# Substitutions in a minibinder against carbonic anhydrase

The target is a carbonic anhydrase from Sordariomyceta.

Target sequence: MPSSPTVQELLKRNAQSAKNHEPIPTLTEISQLPAEQQLPMPKWFIVSCCDNRIDPFEILGLEKWDAVVVRSCAGRIAPQMQNLLFLDNVLHFTDVMIMHHTDCSAELFKNDDLRDILKERAPEESATIEELRLPGFDE

Starting binder sequence: MKIIEIFIKDPKSGLPIALRIIKPKEIRKLLKNDLKKLKEVLEYVDSLSKIKYPKDKDFYIIIITN

Here is the predicted structure of the unmutated complex.
């Protein structure tokens, strides 16, 4: 049965992928392009669940420059507020999308059960653990 | 704030997917006026993830105004 890859295996995969790599200009190079040669700027900001079954590029047939995609547990956008504000100032998005799915682990695992586990491991951190913003649906 | 809700199925896994779409102009307006309100709005959008996907539909659009 295949095991999960080691770092060395991932580096081998990177070396193989690099043989087909097409150069991508740096941001400085892009800033110097004439207007008619400007690269498309992503206009969608998408937050999706990090579940491996969910891939926004595959689900929506996205091309490389269509969107900035951020993954988070349960597809929560509130924890991404800083990223959204920063990138919107740079890219001026036309749309923001939140992608959720059924059978999400956040439905099965409750935040309070996790807090109990964490407090058992590190009781001296209990106040910090109570204040954690967690993705479960019990809050 | 206007939220466009679209339900689709992932063609590969068959899992129901909810797409919630917000226009950034509403976010930018809240940013200028009240960051606390912006956070509350984003938390409201996150609460919608608890809504079950309708079994009978391949696709439909719901518009939610807040």
């Amino acid at each position: 049965m295949p095991s999960s890859p080691t770092v060395q295996e991932l580096l081998k995969r990177n070396a193989q992928s690099a043989k087909n790599h097409e150069p991508i200009p740096t941001l400085t190079e892009i800033s110097q392009l004439p207007a008619e040669q400007q690269l498309p700027m992503p206009k969608w900001f998408i937050v999706s669940c990090c579940d491996n079954r969910i891939d926004p590029f595959e689900i929506l047939g996205l091309e490389k420059w269509d969107a900035v995609v951020v993954r988070s547990c349960a597809g929560r956008i509130a924890p991404q507020m800083q990223n959204l504000l920063f990138l919107d100032n740079v890219l001026h998005f036309t749309d923001v999308m939140i992608m959720h799915h059924t059978d999400c682990s956040a439905e099965l695992f409750k935040n309070d059960d996790l807090r109990d586990i964490l407090k058992e491991r590190a009781p001296e951190e209990s106040a910090t653990i109570e204040e954690l913003r967690l993705p479960g649906f019990d809050e | 704030m206007k939220i466009i809700e679209i339900f689709i199925k992932d063609p590969k896994s068959g899992l129901p997917i909810a797409l919630r779409i917000i226009k950034p102009k509403e976010i930018r307006k809240l940013l200028k006026n009240d960051l606390k309100k912006l956070k509350e709005v984003l938390e409201y959008v996150d609460s919608l993830s608890k809504i079950k996907y309708p079994k009978d539909k391949d696709f439909y659009i719901i518009i939610i105004t807040n």

Every structure and outcome here is computed, so each verdict comes from a prediction rather than a laboratory measurement.

## Trial 1: K23Y+L42T+D46L

With K23Y+L42T+D46L, the modelled interface deteriorates sharply from the starting design, and no reliable pose emerges. In the starting binder, Lys23 forms a salt bridge with target Asp95, Leu42 rests against target Ile77, Ala78 and Met81, and Asp46 hydrogen-bonds to the backbone of Ile77 and Ala78. The substitutions remove two charged groups and shrink a hydrophobic side chain, and any of these could be responsible. The starting design remains the current lead.

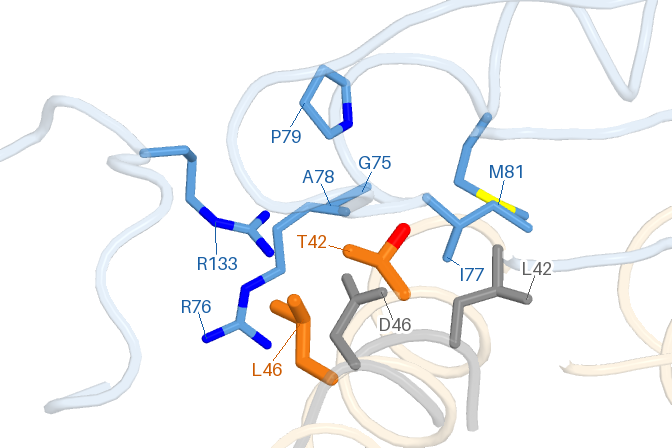
D46L and L42T near target Arg76, Ile77, Ala78 and Met81, with old side chains in gray, new ones in orange and target residues in blue. Throughout, dashed lines are the polar contacts of just the one model drawn; some don't hold up in repeat predictions, and the text doesn't count them.

## Trial 2: K12H

K12H leaves the modelled interface essentially unchanged. Lys12, in a binder loop, makes a salt bridge with target Glu58, whereas histidine simply lies against that residue. Binder Ile17 also trades contact with target His101 for Ile54 and Ile59. The salt bridge seems dispensable, or else is compensated, and the current lead keeps its lysine.

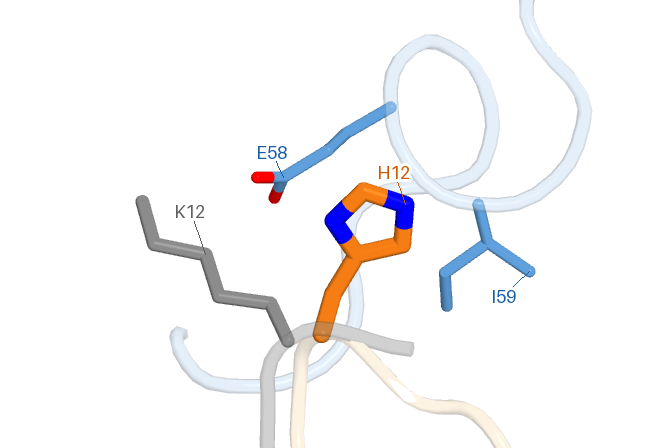
K12H beside target Glu58 and Ile59.

## Trial 3: L42R

L42R comes out far behind in the prediction, with no trustworthy placement of the binder. Leu42, on the binder's second helix, normally fills a nonpolar patch made by target Ile77, Ala78 and Met81. Arginine would bring a long, charged side chain into that patch, close to the target's own Arg133. Burial of the charge and repulsion are both plausible costs.

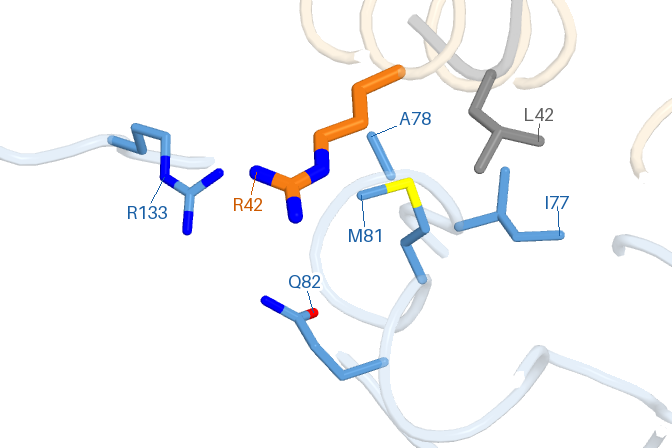
L42R laid onto the earlier design's pose, near target Ile77, Ala78, Met81 and Arg133.

## Trial 4: I17L+L38N+K50E

The modelled interface deteriorates under I17L+L38N+K50E, and the pose becomes uncertain. In the current lead, Ile17 on the second strand touches target Met99 and His101, helical Leu38 meets target Met81, and loop residue Lys50 leans on target Phe137. Asparagine is a poor chemical match for methionine, but the reshaped strand residue or the reversed charge could matter as much.

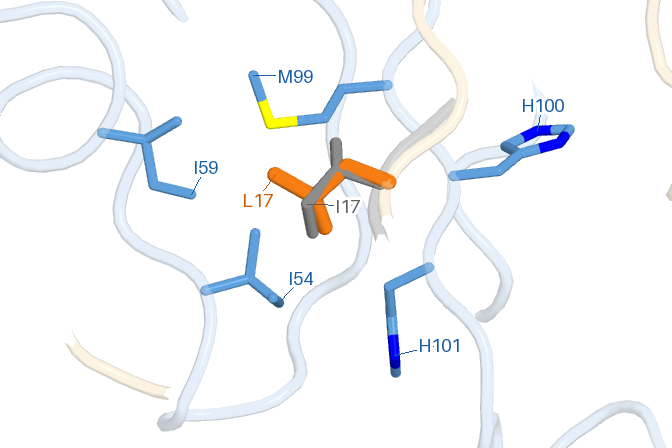
I17L among target Ile54, Ile59, Met99 and His101.

## Trial 5: Y53I

Y53I improves the modelled interface and becomes the current lead. Tyr53, in a binder loop, sits against target Thr102, while the isoleucine has no persistent target contact in this model. Binder Asp46 also loses a backbone hydrogen bond to target Arg76, and binder Lys50 leaves target Phe137. These losses do not explain the gain, though a smaller side chain may let the loop settle more easily.

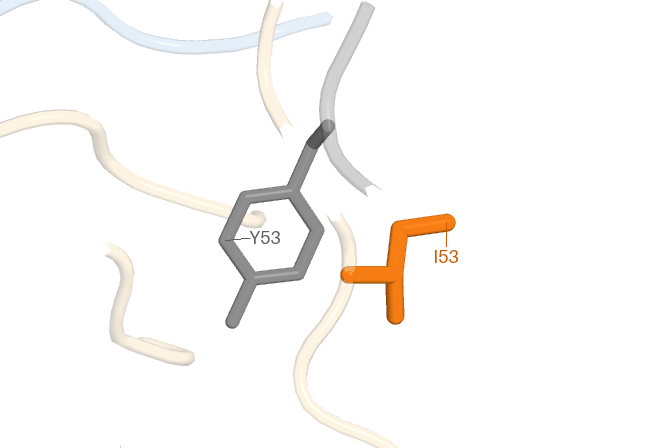
Y53I with the old binder laid onto the new pose, and no target residue close enough to be drawn.

## Trial 6: R20V

R20V falls far behind the current lead in the prediction and yields no dependable pose. Arg20 lies in the binder's second strand, pairing backbone to backbone with target Ile98. Valine generally suits strands and could make the same backbone bonds, which suggests that the arginine side chain matters. In the starting model it hydrogen-bonds to target His100, although that bond is not evident in the current lead.

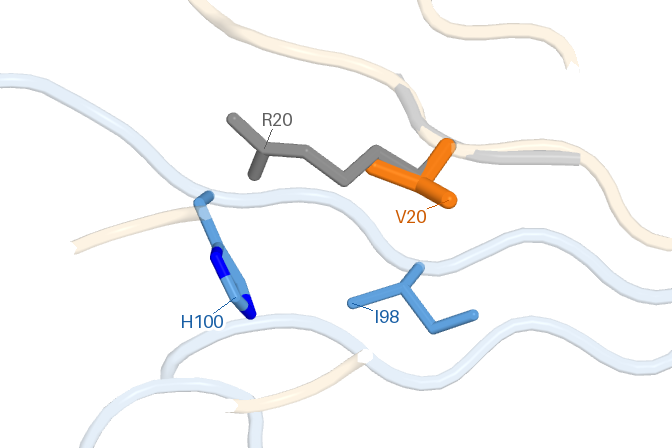
R20V next to target Ile98 and His100.

## Trial 7: A18T+R28N+I51H

A18T+R28N+I51H makes the modelled interface deteriorate markedly. Thr18 keeps alanine's backbone pairing with target His100. On the binder's first helix, however, Arg28 had a salt bridge to target Asp88 and a hydrogen bond to the Phe93 backbone, and the shorter asparagine only grazes Asp88. In the binder loop, His51 gives up isoleucine's contacts with target His100, His101 and Thr102. Either loss could account for the drop.

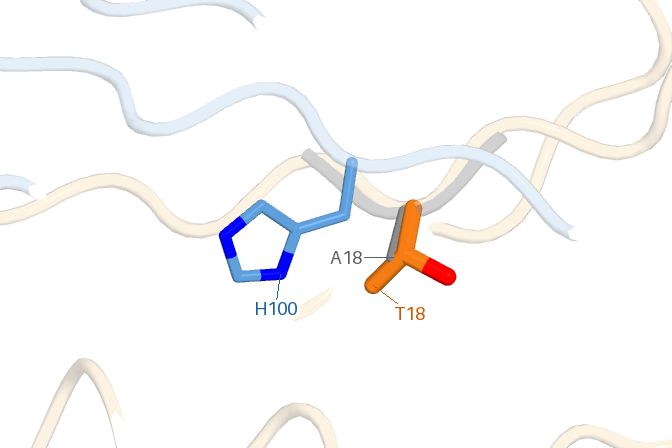
A18T beside target His100.

## Trial 8: L42E

L42E comes out behind in the prediction. Glutamate retains leucine's contact with target Met81 and adds a salt bridge to Arg133, but no longer covers Ile77 and Ala78. Other hydrophobic contacts shift too: binder Leu38 leaves target Met81, and binder Ile27 leaves target Leu84 and Val96. With both charges now unfavorable at position 42, the likely requirement is a nonpolar side chain. The salt bridge may be why glutamate costs less than arginine did.

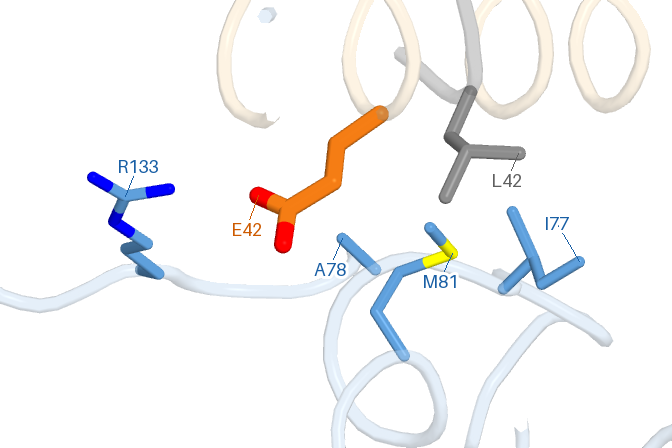
L42E near target Ile77, Ala78, Met81 and Arg133.

## Trial 9: L15P+L38M+I51E

With L15P+L38M+I51E, the modelled interface deteriorates heavily and the binder cannot be placed with confidence. In the current lead, Leu15 touches target Arg53, Leu38 touches Met81, and Ile51 covers His100 through Thr102. Proline could distort the start of the binder's second strand, and glutamate puts a charge where a hydrophobic group was. Methionine looks milder, but its effect is not isolated.

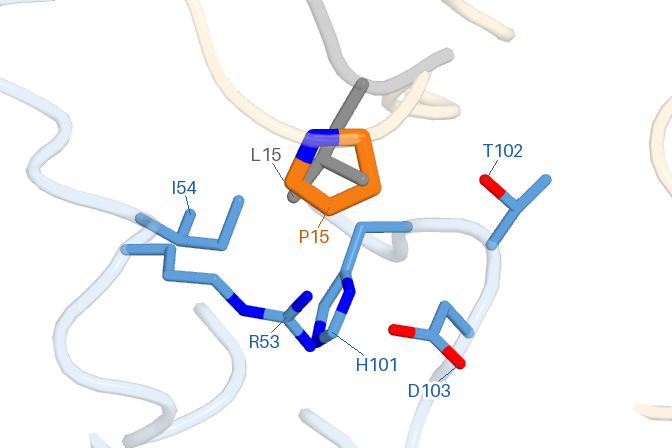
L15P near target Arg53, Ile54, His101 and Thr102.

## Trial 10: L15Y

The prediction puts L15Y behind the current lead. Tyrosine lies against target Arg53 just as leucine does, and the binder even gains contacts, from Pro11 to target Ile59 and from Lys50 to target Phe137. The contacts leave the decline unexplained, though the larger ring may fit this strand position less comfortably.

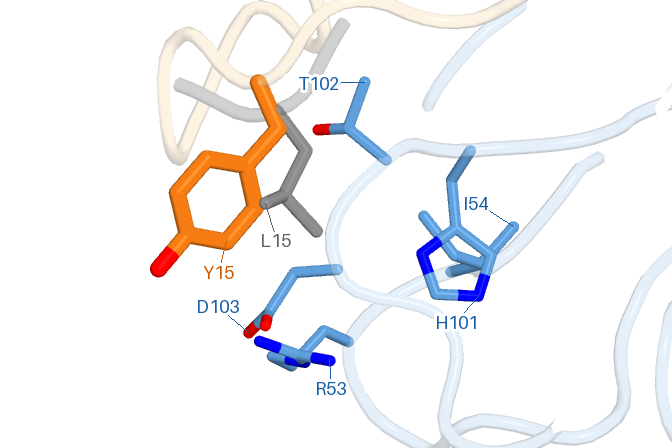
L15Y near target Arg53, Ile54, His101 and Thr102.

## Trial 11: A18Y+V45N+D46W

A18Y+V45N+D46W comes out a long way behind in the prediction. Binder Tyr18 preserves the backbone pairing with target His100 and adds contact through its ring. On the second helix, Asn45 loses valine's contact with target Ile98. Trp46 also rests on His100, abandoning aspartate's contact with target Arg76 and its hydrogen bonds to the Ile77 and Ala78 backbone. Two added aromatic rings apparently cannot replace those interactions, though no one substitution can be blamed.

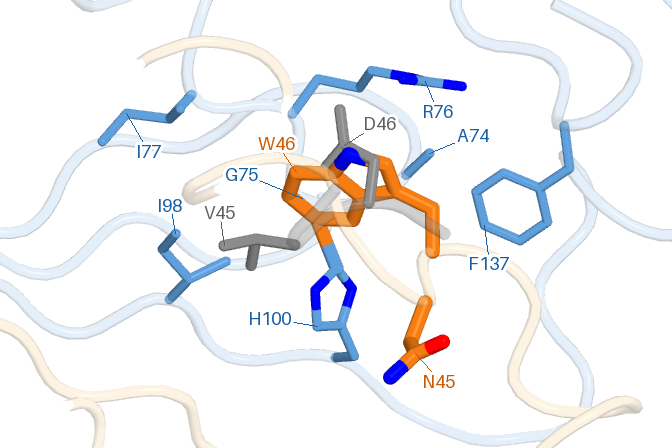
D46W and V45N with the old binder laid onto the new pose, near target Arg76, Ile77, Ile98 and His100.

## Trial 12: R20E

R20E causes a steep deterioration of the modelled interface, leaving no credible pose. Like valine, glutamate could in principle keep the binder's backbone pairing with target Ile98. Since a nonpolar and an acidic replacement both fare badly, arginine's reach, positive charge or hydrogen-bond donors probably matter here. The contacts do not reveal which.

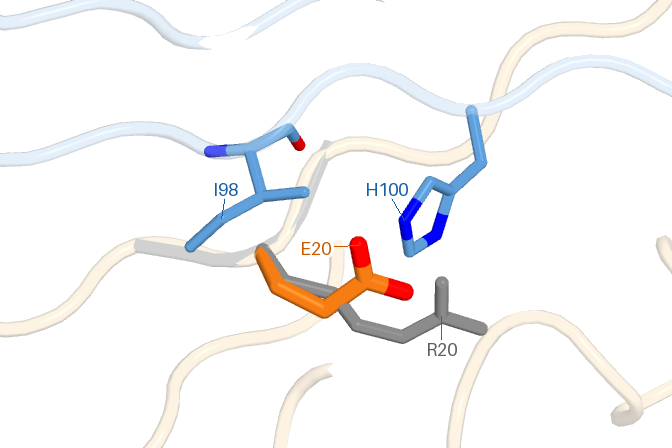
R20E next to target Ile98 and His100.

## Trial 13: L19Y+R20M+D46L

L19Y+R20M+D46L also lands far behind in the prediction, without a settled pose. Binder Leu19 normally nestles against target Met97 and Met99, where tyrosine would add bulk and a hydroxyl. Met20 offers length but no charge beside target Ile98, and Leu46 cannot accept aspartate's hydrogen bonds from the target backbone. The result fits a need for Arg20 but does not test it separately.

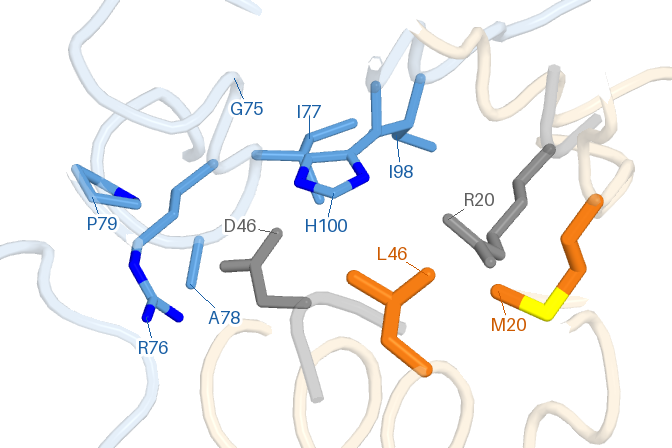
D46L and R20M laid onto the earlier design's pose, near target Arg76, Ile77, Ala78, Ile98 and His100.

## Trial 14: D10I+I22E+D46I

The modelled interface deteriorates severely with D10I+I22E+D46I, and again the pose is unreliable. Asp10, on the binder's first strand, touches target Ile59, while Ile22 pairs with the backbone of target Val96. Glutamate would place a charge beside that hydrophobic stretch, and Ile46 removes the carboxylate that engages target Ile77 and Ala78. Every variant so far that lacks Asp46 does badly, but each carries other substitutions, so the evidence is circumstantial.

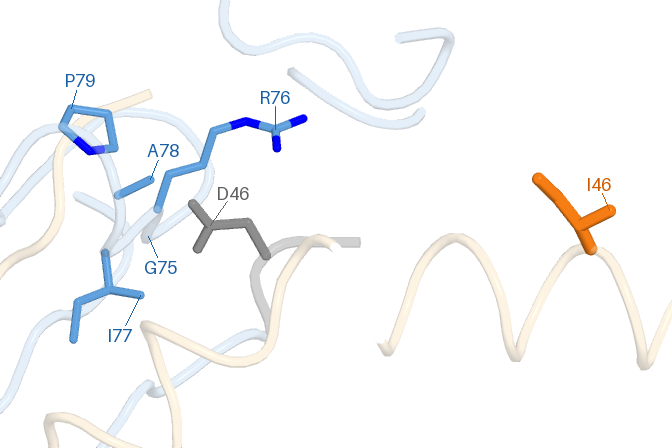
D46I laid onto the earlier design's pose, beside the target loop from Gly75 to Pro79.

## Trial 15: S13M

S13M comes out behind in the prediction. Ser13, in a binder loop, only brushes target Arg53, and methionine makes fuller contact with it. The binder's second helix picks up contacts as well, but binder Asp10 loses target Ile59. Perhaps the larger side chain disturbs a loop that suits serine, although the contacts give no clear cause.

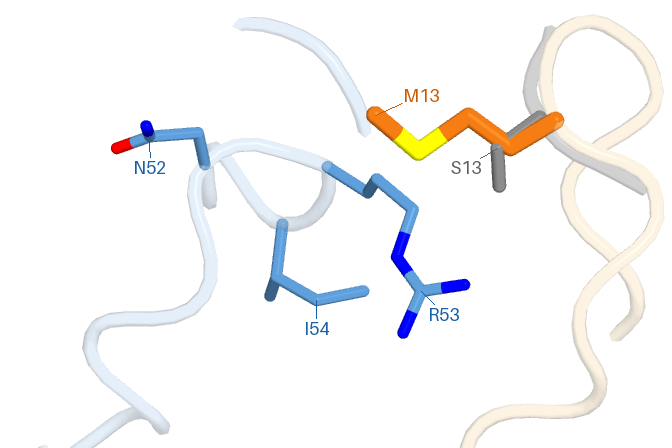
S13M near target Asn52, Arg53 and Ile54.

## Trial 16: P24A

With P24A the modelled interface improves, and this variant becomes the current lead, retaining Y53I. Pro24, at the start of the binder's first helix, touches target Phe93, Thr94 and Asp95. Alanine keeps the first two contacts and gains a backbone-to-backbone hydrogen bond with Thr94. Proline has no amide hydrogen to donate, so freeing that group probably extends the pairing that runs along the preceding strand.

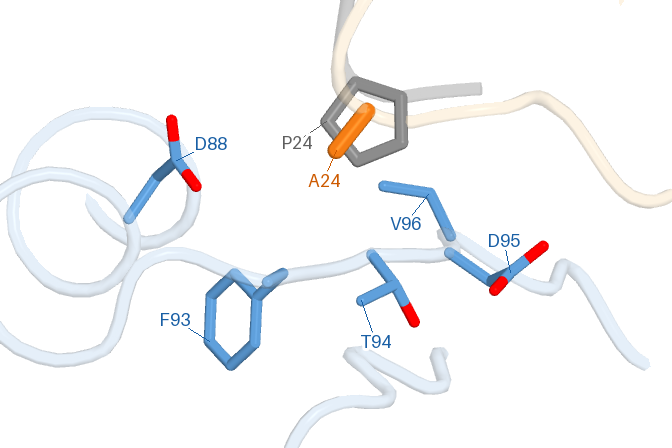
P24A beside target Phe93, Thr94, Asp95 and Val96.

## Trial 17: S49G

S49G comes out level with the current lead in the prediction and is not adopted. Ser49, at the end of the binder's second helix, rests on target Phe137, while glycine only skims Phe137 and His100. The serine side chain appears to contribute little.

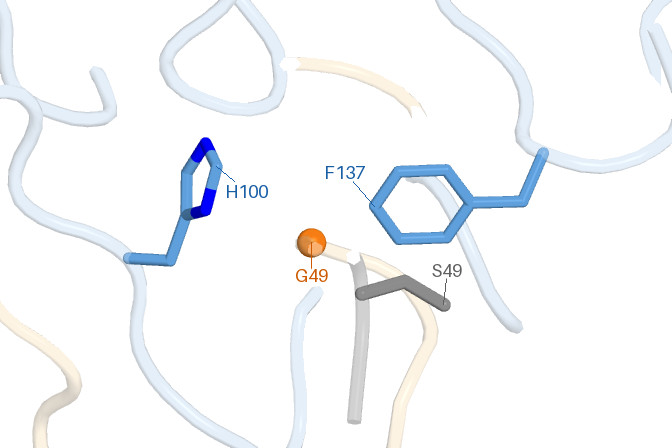
S49G near target His100 and Phe137.

## Trial 18: K2P+P16N+S49G

K2P+P16N+S49G comes out ahead in the prediction and is carried forward. Binder position 2 has no lasting target contact as lysine or proline, and Gly49 again sits only lightly against the target. Asn16 keeps proline's contact and backbone pairing with target Thr102 and adds another hydrogen bond to it. Elsewhere, binder Arg20 settles against target Ile98, Asp46 gains a salt bridge to target Arg76, and Lys50 reaches target Glu107.

Since S49G alone was neutral, the extra bond at position 16 is an attractive explanation. Neither P16N nor K2P is tested alone, however, so the credit belongs to the combination.

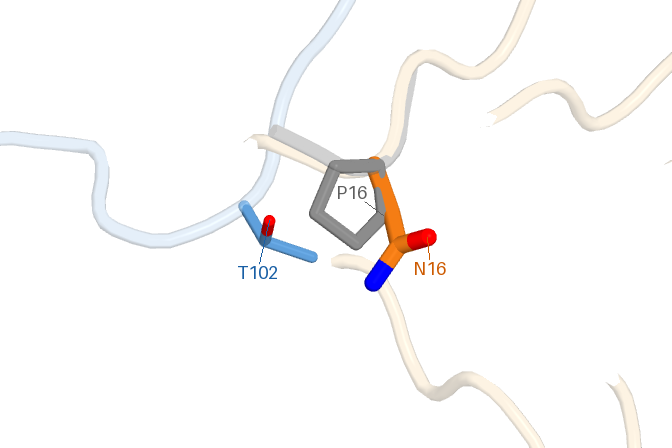
P16N beside target Thr102.

## The resulting design

The best design overall carries K2P+P16N+P24A+S49G+Y53I. It comes out far ahead of the start in the prediction, with a confidently modelled interface in which binder Ile53 now touches target Thr102.

Final binder sequence: MPIIEIFIKDPKSGLNIALRIIKAKEIRKLLKNDLKKLKEVLEYVDSLGKIKIPKDKDFYIIIITN

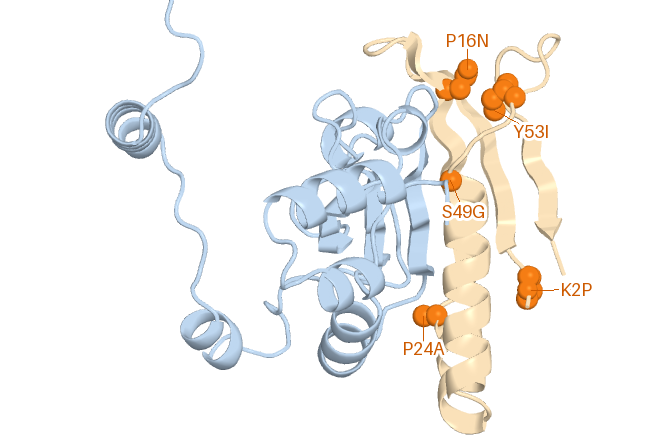
The whole final complex, with the target pale blue, the binder pale orange and the side chains that differ from the start as orange spheres.

## What this target wants from a binder

The predictions favor a binder strand that pairs with the target's backbone, with positions 16, 18, 20 and 22 meeting target Thr102, His100, Ile98 and Val96. Between them, binder Ile17, Leu19 and Ile21 supply hydrophobic contact with target Met99, Met97 and Trp44. Position 20 prefers arginine, which hydrogen-bonds to target His100 in the final model, over valine or glutamate. Alanine beats proline at 24, apparently by bonding to target Thr94, and Asn16 is promising but not isolated.

On the helical side, the predictions favor nonpolar leucine at 42 against target Ile77, Ala78 and Met81, with either charge best avoided. Evidence from combined substitutions also supports keeping binder Asp46 for the target's Arg76 to Ala78 loop, Arg28 for target Asp88, and hydrophobic residues at 38, 45 and 51.

Binder positions 12 and 49 tolerate the changes tried, and 53 does better with isoleucine than tyrosine. Extra bulk at 13 or 15, beside target Arg53, is disfavored even when it brings additional contacts.